Student: The target is TsaB, the dimerization subunit of the tRNA threonylcarbamoyltransferase complex, from Rhodobacterales.

Target sequence: MTLTLGFDSSAAHCAAALLKDGVVIARHSEDMSRGQAERLMPMLEELLAAQGVGWPDLTRIGVGTGPGNFTGIRIAVAAARGLALSLGIPALGVTTFEAIRMDAQGAAAVPAPQGLYHVEGQVGQIRTVAMETLNGATLPPEPAELAVRIARLASVKVPGARPAPLYLRPADAAPARDAPPTILT

Starting nanobody: QVQLQESGGGLVQPGSSLRLSCAASGFTFSEYEMHWVRQAPGKGPEWVSSIIAFFNFTNYATSVKGRFSISRDNPSKTLYLQMNSLRPEDSAVYYCARENPESPYYGRDALDYRGQGTQVTVSS

Structure prediction before any mutation:
């Protein structure tokens, strides 16, 4: 018996879905430009309660890792990491590109600021382009379906490193660290 | 220039309470998961508690569950540890620590900065 909660706040929404033994039993989304930090957890609690299940019944967490709004992605990722640690269950990250490609072949594109798009033609190779150069790339599904695909992919991924936001540019590298150095003032 | 400054330690009797504080600066405090770690003389560091970013989800080491309470006040950029029913084995230097959000690990292995610590001594 598996119960996977998938959710995303990488764009102007909070979206969530529940998957029980491979079957979608709930899905929900709410459009919002702000307030994801305040709304996400109550929305998840309401979704679980509506299905008569509690947090301890979950076996996996799936979370959208973007690309998209950085603050929104970090909100969802923090919730997933906290839930995983609190419940003792794995959390799996799913990019919007992965969710798009669940039912589509070819290039995947996600809206970006200023009317641009992040396009992934080959896995891990992302370009930012204008709309007129999309050339048939597949766009994200509606938010509730996005959450469904996140839950489905998370339900079958091999657990490993905790979920992290997708970085579109190579981050300026801090030195690799096993344990954090102490920096004192 | 991330800075973390712990305070509130001291010498107390068994069964007493203390509240530790940690003043944070140099980063967007509300966006980071924060931790308490302690180190007793002759021992390695021991993870004590954490509180996630954006939410009031908290986690505790089994040795302190039910006695310690972690909290944060994001407007004042302050992390707290309320320690109740203190025991001699709780004696240690207590460190406030910030989680590296890019770390693939959970818990203690995910920390990137900590302060100088505050001494807690529980003795008769």
């Amino acid at each position: 018996m598996t119960l996977t909660l998938g959710f995303d706040s990488s764009a102007a929404h909070c979206a969530a879905a529940l998957l029980k033994d491979g079957v979608v039993i709930a899905r929900h989304s709410e459009d919002m430009s702000r307030g994801q930090a305040e709304r996400l957890m109550p929305m998840l609690e309401e979704l679980l309660a509506a299905q008569g299940v509690g947090w301890p019944d979950l076996t996996r967490i799936g979370v959208g890792t973007g690309p998209g709004n950085f603050t929104g992605i970090r909100i969802a990722v923090a919730a997933a990491r906290g839930l995983a640690l609190s419940l003792g269950i794995p959390a799996l990250g799913v990019t919007t590109f992965e969710a798009i490609r669940m039912d589509a072949q070819g290039a995947a594109a996600v809206p970006a600021p200023q009317g641009l798009y992040h396009v992934e033609g080959q896995v891990g190779q992302i370009r930012t382009v204008a709309m007129e150069t999309l050339n048939g790339a597949t766009l994200p599904p509606e938010p509730a379906e996005l959450a469904v695909r996140i839950a489905r992919l998370a339900s079958v991924k091999v657990p490993g490193a905790r979920p992290a936001p997708l970085y579109l540019r190579p981050a300026d590298a801090a030195p690799a660290r096993d344990a954090p150095p102490t920096i004192l003032t | 220039q991330v800075q973390l400054q712990e305070s509130g330690g001291g010498l107390v009797q068994p069964g007493s309470s203390l509240r530790l504080s940690c003043a944070a600066s140099g980063f967007t405090f509300s966006e980071y998961e924060m931790h308490w770690v302690r180190q007793a003389p002759g021992k390695g560091p021991e993870w004590v508690s954490s509180i996630i970013a954006f939410f009031n989800f908290t986690n505790y080491a089994t040795s302190v569950k039910g006695r310690f309470s972690i909290s944060r006040d994001n407007p004042s950029k302050t992390l707290y540890l309320q320690m109740n029913s203190l025991r001699p084995e709780d004696s240690a230097v207590y460190y406030c620590a910030r989680e590296n959000p890019e770390s693939p690990y959970y818990g203690r292995d995910a920390l990137d900065y900590r302060g100088q610590g505050t001494q807690v001594t529980v003795s008769s």

Tutor: All structures and binding outcomes here are computed by a model, not measured.

Student: Numbering sequentially along each chain, what does E102N/S103K do in the binder's CDR3?

Tutor: Predicted binding is essentially unchanged, so the start remains the reference, our best design so far. Glu102 rests against target Tyr167, and Ser103 makes a backbone hydrogen bond with target Arg162. Their replacements only graze the target. The pose shifts and exchanges some salt bridges for others, perhaps balancing out.

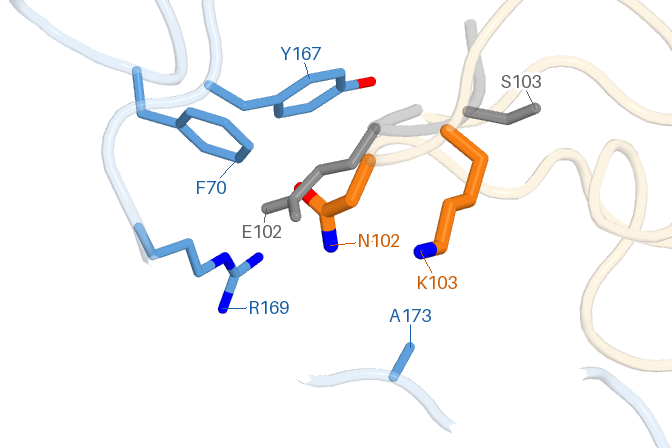
E102N/S103K near target Tyr167 and Arg169, with the old binder overlaid on the new pose, old side chains gray, new ones orange and target residues blue. These views use one predicted model apiece and draw its polar contacts as dashes; a bond that most other predictions lack is treated as absent in the text.

Student: What about Y106P, in the same loop?

Tutor: Predicted affinity decreases. Tyr106 lies against target Arg81, Ala84, Leu85 and Arg162. Losing that ring may be the cost, but the variant cannot be placed reliably enough to tell.

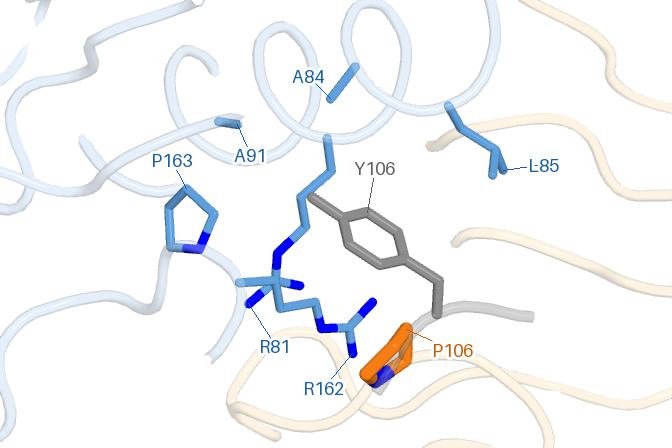
Y106P with target Arg81, Ala84, Leu85 and Arg162.

Student: And P101D?

Tutor: It is about level by the score and is not kept. Asp101 retains proline's backbone hydrogen bond to target Arg81, adding a salt bridge to target Arg74 and a hydrogen bond to target Tyr167. The cost of stripping water from a charge may cancel those gains.

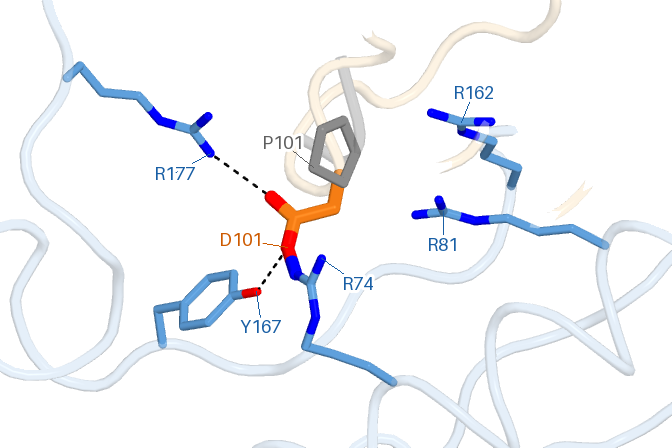
P101D with target Arg74, Arg81 and Tyr167.

Student: How does E102F fare?

Tutor: It is a better predicted binder and becomes the reference. Where glutamate leans only on target Tyr167, Phe102 also reaches target Phe70 and Pro165. This patch of rings probably suits an aromatic side chain more than a charged one.

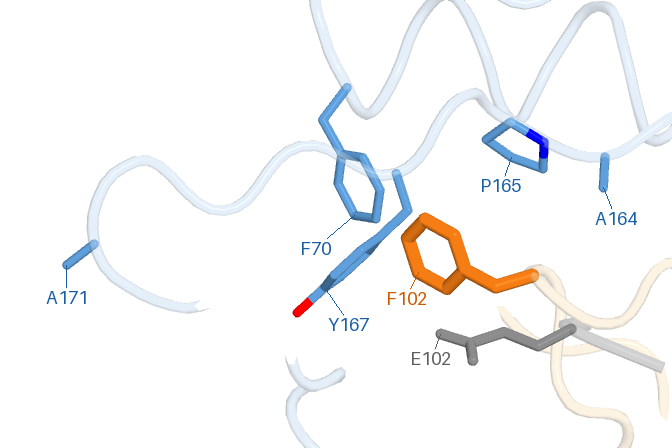
E102F with target Phe70, Pro165 and Tyr167.

Student: What does I52E do, over in CDR2?

Tutor: Predicted affinity increases, so Glu52 joins Phe102 in the reference. Isoleucine touches Ala78 and Gly82 on a target helix, while glutamate keeps only Ala78. Elsewhere, binder Glu31 gains a hydrogen bond to target Thr71, and binder Phe57 leaves target Leu83. These contacts do not clearly explain the gain.

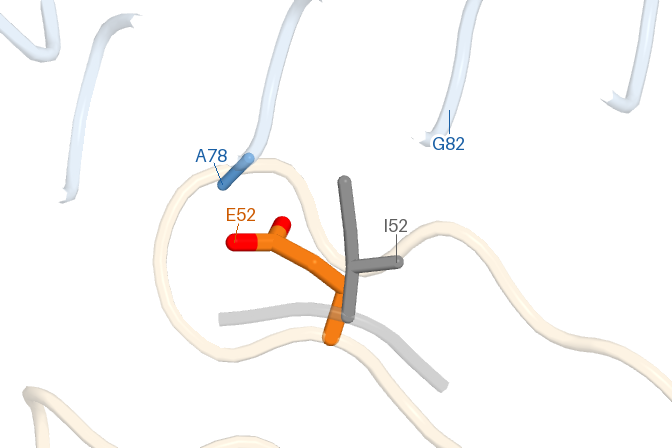
I52E with target Ala78 and Gly82.

Student: And P104E, back in CDR3?

Tutor: Predicted binding is sharply reduced. Pro104 shares a backbone-to-backbone hydrogen bond with Arg162 in a target loop. Glutamate trades this for salt bridges to target Arg162 and Arg177, and the pose moves. Proline's rigidity may matter more than the added charge pairing.

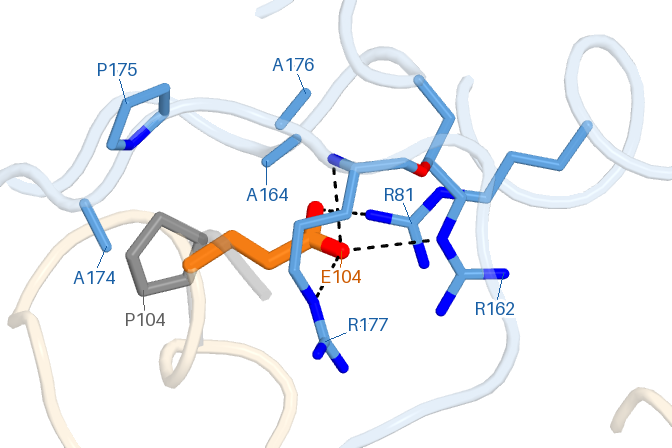
P104E near target Arg162 and Arg177, with the old binder overlaid on the new pose.

Student: What happens with Y113E, at the end of CDR3?

Tutor: Predicted affinity is about the same, and the reference stands. Tyrosine only brushes target Thr182 and Leu184, and glutamate just the latter, suggesting a peripheral position.

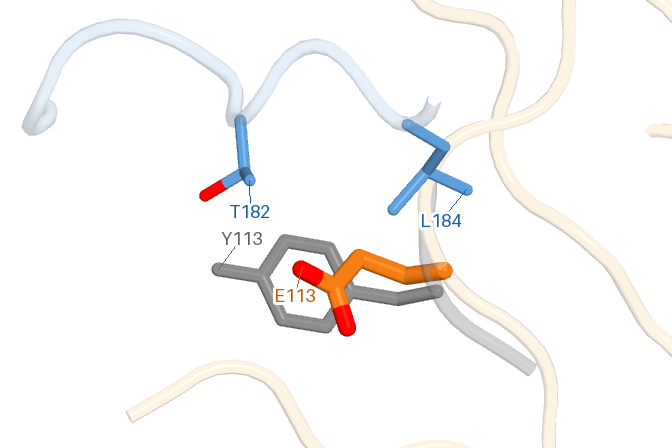
Y113E with target Thr182 and Leu184.

Student: How about the substitution E99Q?

Tutor: It is a poorer predicted binder. Glu99 in CDR3 forms salt bridges with target Arg81 and Arg162, whereas neutral glutamine only hydrogen-bonds to Arg162. Binder Glu33 picks up both arginines, but binder Asn100 and Pro101 lose their backbone hydrogen bonds to them. A charge at 99 seems to help seat the loop.

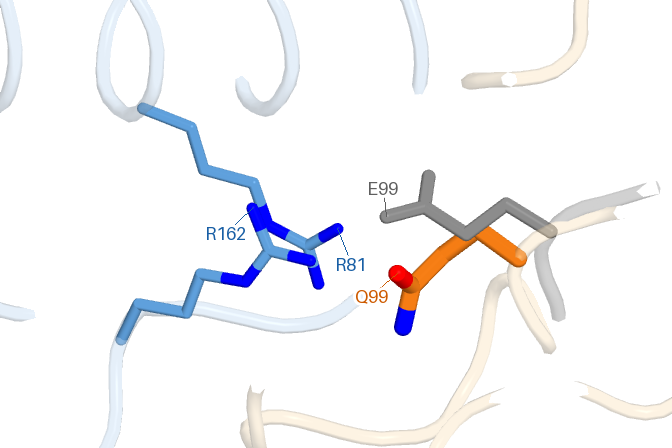
E99Q with target Arg81 and Arg162.

Student: What does F55M do in CDR2?

Tutor: Predicted affinity is much lower. Phe55 nestles among target Met41, Ile75, Ala78 and Ala79, while methionine reaches only Met41 and Ala79. A flexible chain apparently fills this hydrophobic site less well than a flat ring.

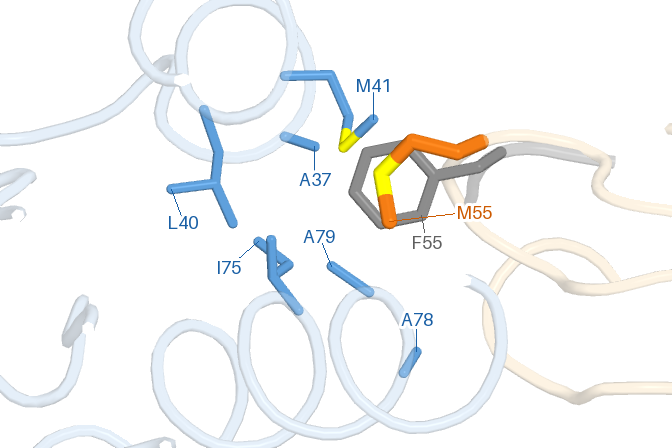
F55M with target Met41, Ile75, Ala78 and Ala79.

Student: And the trial of F102E/P104E?

Tutor: It is far inferior by the score. Glu102 gives up target Phe70 and Pro165, keeping Tyr167. Glu104 touches target Ala161 and this time preserves the backbone bond to target Arg162. Earlier trials disfavor each glutamate separately, so both probably contribute.

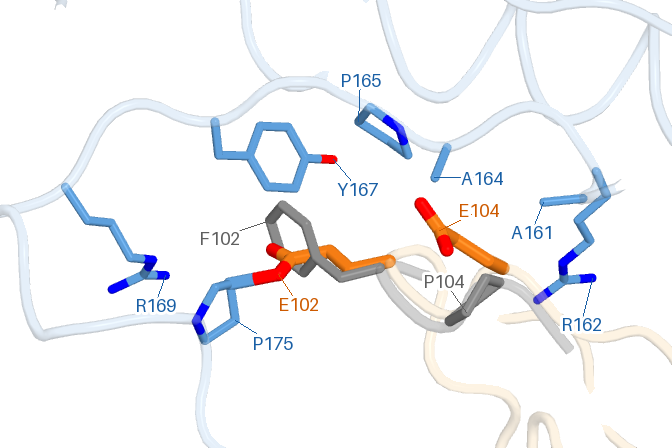
F102E/P104E with target Ala161, Arg162, Pro165 and Tyr167.

Student: What about P101M/Y105E?

Tutor: Predicted binding is reduced. Like proline, Met101 touches target Arg74 and makes a backbone hydrogen bond with target Arg81. Glu105 keeps tyrosine's backbone bond to target Arg162. Binder Glu31 loses its backbone bond to Arg74, but other contacts appear, leaving the cause unclear.

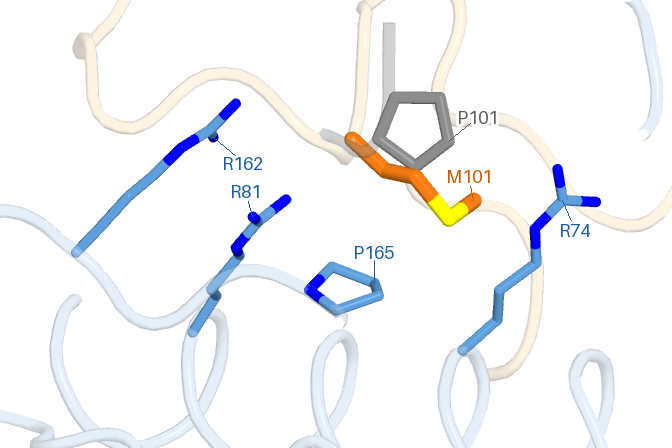
P101M with target Arg74 and Arg81.

Student: How does Y106P/R108L fare in CDR3?

Tutor: Predicted binding is improved, and both substitutions enter the reference. Tyr106 rests on target Leu85 and Arg162, whereas proline merely skims Arg162. Neither arginine nor leucine at binder position 108 steadily touches the target. Binder Ser103 gains a backbone hydrogen bond to target Arg81, while binder Asn100 loses its own to Arg162, so the loop may settle differently. Y106P alone lowers predicted affinity in the starting design, but the background has changed too, so we cannot credit Leu108 alone.

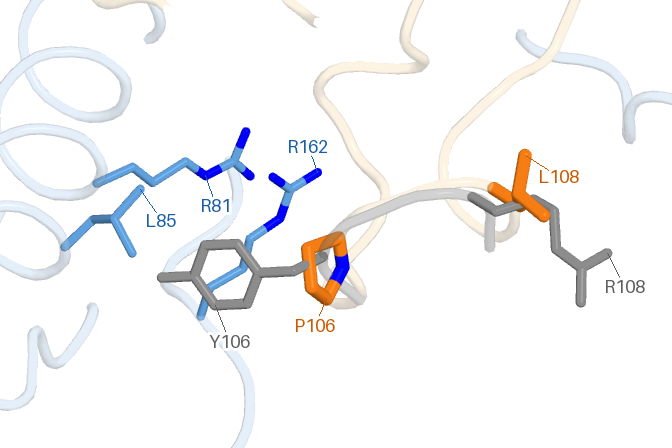
Y106P/R108L with target Arg81, Leu85 and Arg162.

Student: And F54W/Y105E, spanning CDR2 and CDR3?

Tutor: Predicted affinity is higher, and both are carried forward. Phe54 contacts target Thr71, Arg74 and Ile75. Tryptophan leaves Thr71, keeps the others and adds target Ala37 and Ala78. Binder position 105 retains its backbone bond to target Arg162. Broader coverage of the helices is a plausible reason, though neither substitution is tested alone.

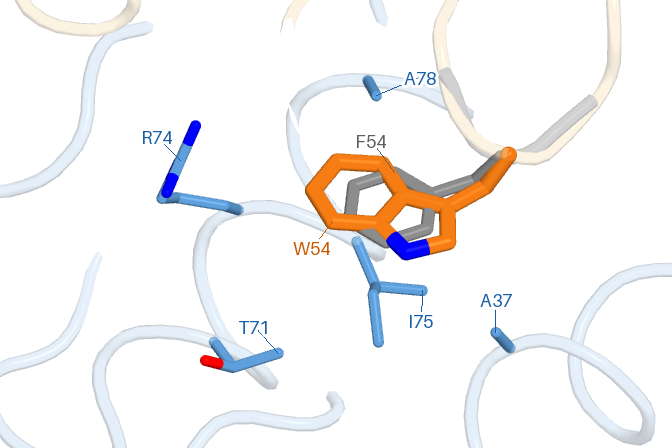
F54W with target Ala37, Arg74, Ile75 and Ala78.

Student: What does F55W do next door?

Tutor: It is a much poorer predicted binder. Trp55 keeps phenylalanine's target partners, Met41, Ile75, Ala78 and Ala79, and adds Leu40, so lost contacts cannot explain it. With methionine also disfavored, the site seems to select for phenylalanine's size and shape.

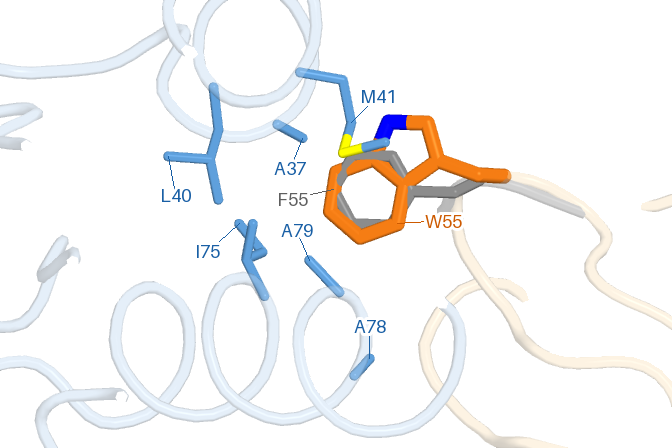
F55W with target Leu40, Met41, Ile75, Ala78 and Ala79.

Student: How about P104V/P106L?

Tutor: Predicted affinity decreases. Val104 touches target Ala161 but lacks proline's backbone bond to target Arg162, although Leu106 meets that arginine more fully than Pro106 does. Binder Pro101 and Ser103 also lose backbone hydrogen bonds. Removing both prolines may loosen the loop, but their effects cannot be separated.

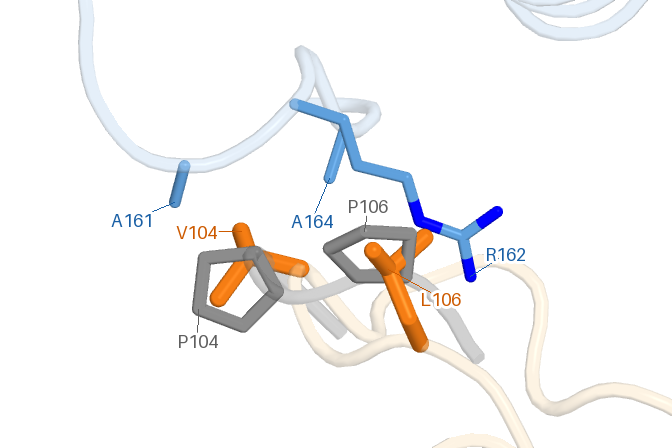
P104V/P106L with target Ala161, Arg162 and Ala164.

Student: And P104N?

Tutor: It is inferior by the score. The pose shifts, the backbone bond to target Arg162 disappears, and Asn104 makes only glancing contact with target Arg81, Ala161, Arg162 and Ala164. This again suggests that proline shapes the loop.

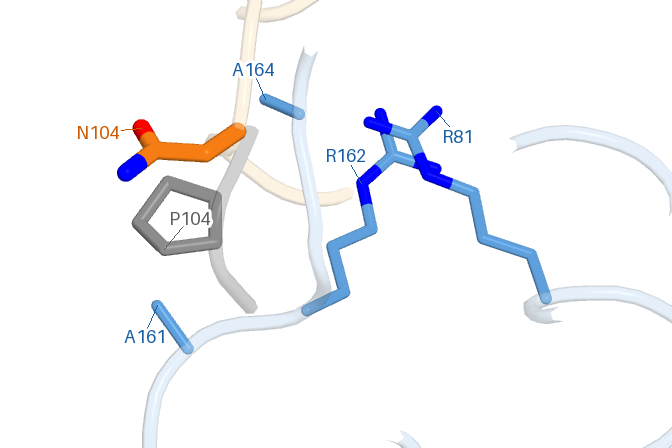
P104N near target Arg81, Ala161, Arg162 and Ala164, with the old binder overlaid on the new pose.

Student: Which design is best overall?

Tutor: The one carrying I52E/F54W/E102F/Y105E/Y106P/R108L. It is a far better predicted binder than the start, with a confidently modelled interface.

Final sequence: QVQLQESGGGLVQPGSSLRLSCAASGFTFSEYEMHWVRQAPGKGPEWVSSIEAWFNFTNYATSVKGRFSISRDNPSKTLYLQMNSLRPEDSAVYYCARENPFSPEPGLDALDYRGQGTQVTVSS

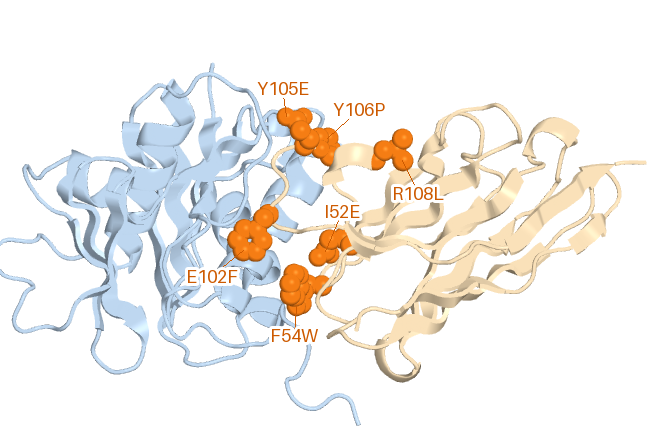
The final complex, with the target pale blue, the binder pale orange and side chains that differ from the start as orange spheres.

Student: So what does this target want from a binder?

Tutor: The predictions favor well-fitted aromatic rings. In CDR2, binder Phe55 sits between target Met41, Ile75, Ala78 and Ala79, flanked by binder Trp54 and Phe57. In CDR3, Phe102 covers target Phe70, Pro165 and Tyr167.

They also favor an acid at binder position 99, facing target Arg81 and Arg162, and proline at 104, within a stretch that holds those arginines through backbone hydrogen bonds. Binder Glu31 pairs with target Arg74 but is never varied. Binder Glu52 is favored for unclear reasons, while Trp54, Glu105, Pro106 and Leu108 have support only from paired substitutions.

The predictions argue against replacing binder Phe55 or Pro104, neutralizing Glu99 or returning Phe102 to glutamate. They also caution against adding salt bridges or bulk for their own sake, since extra contacts can come with unchanged or much lower predicted affinity.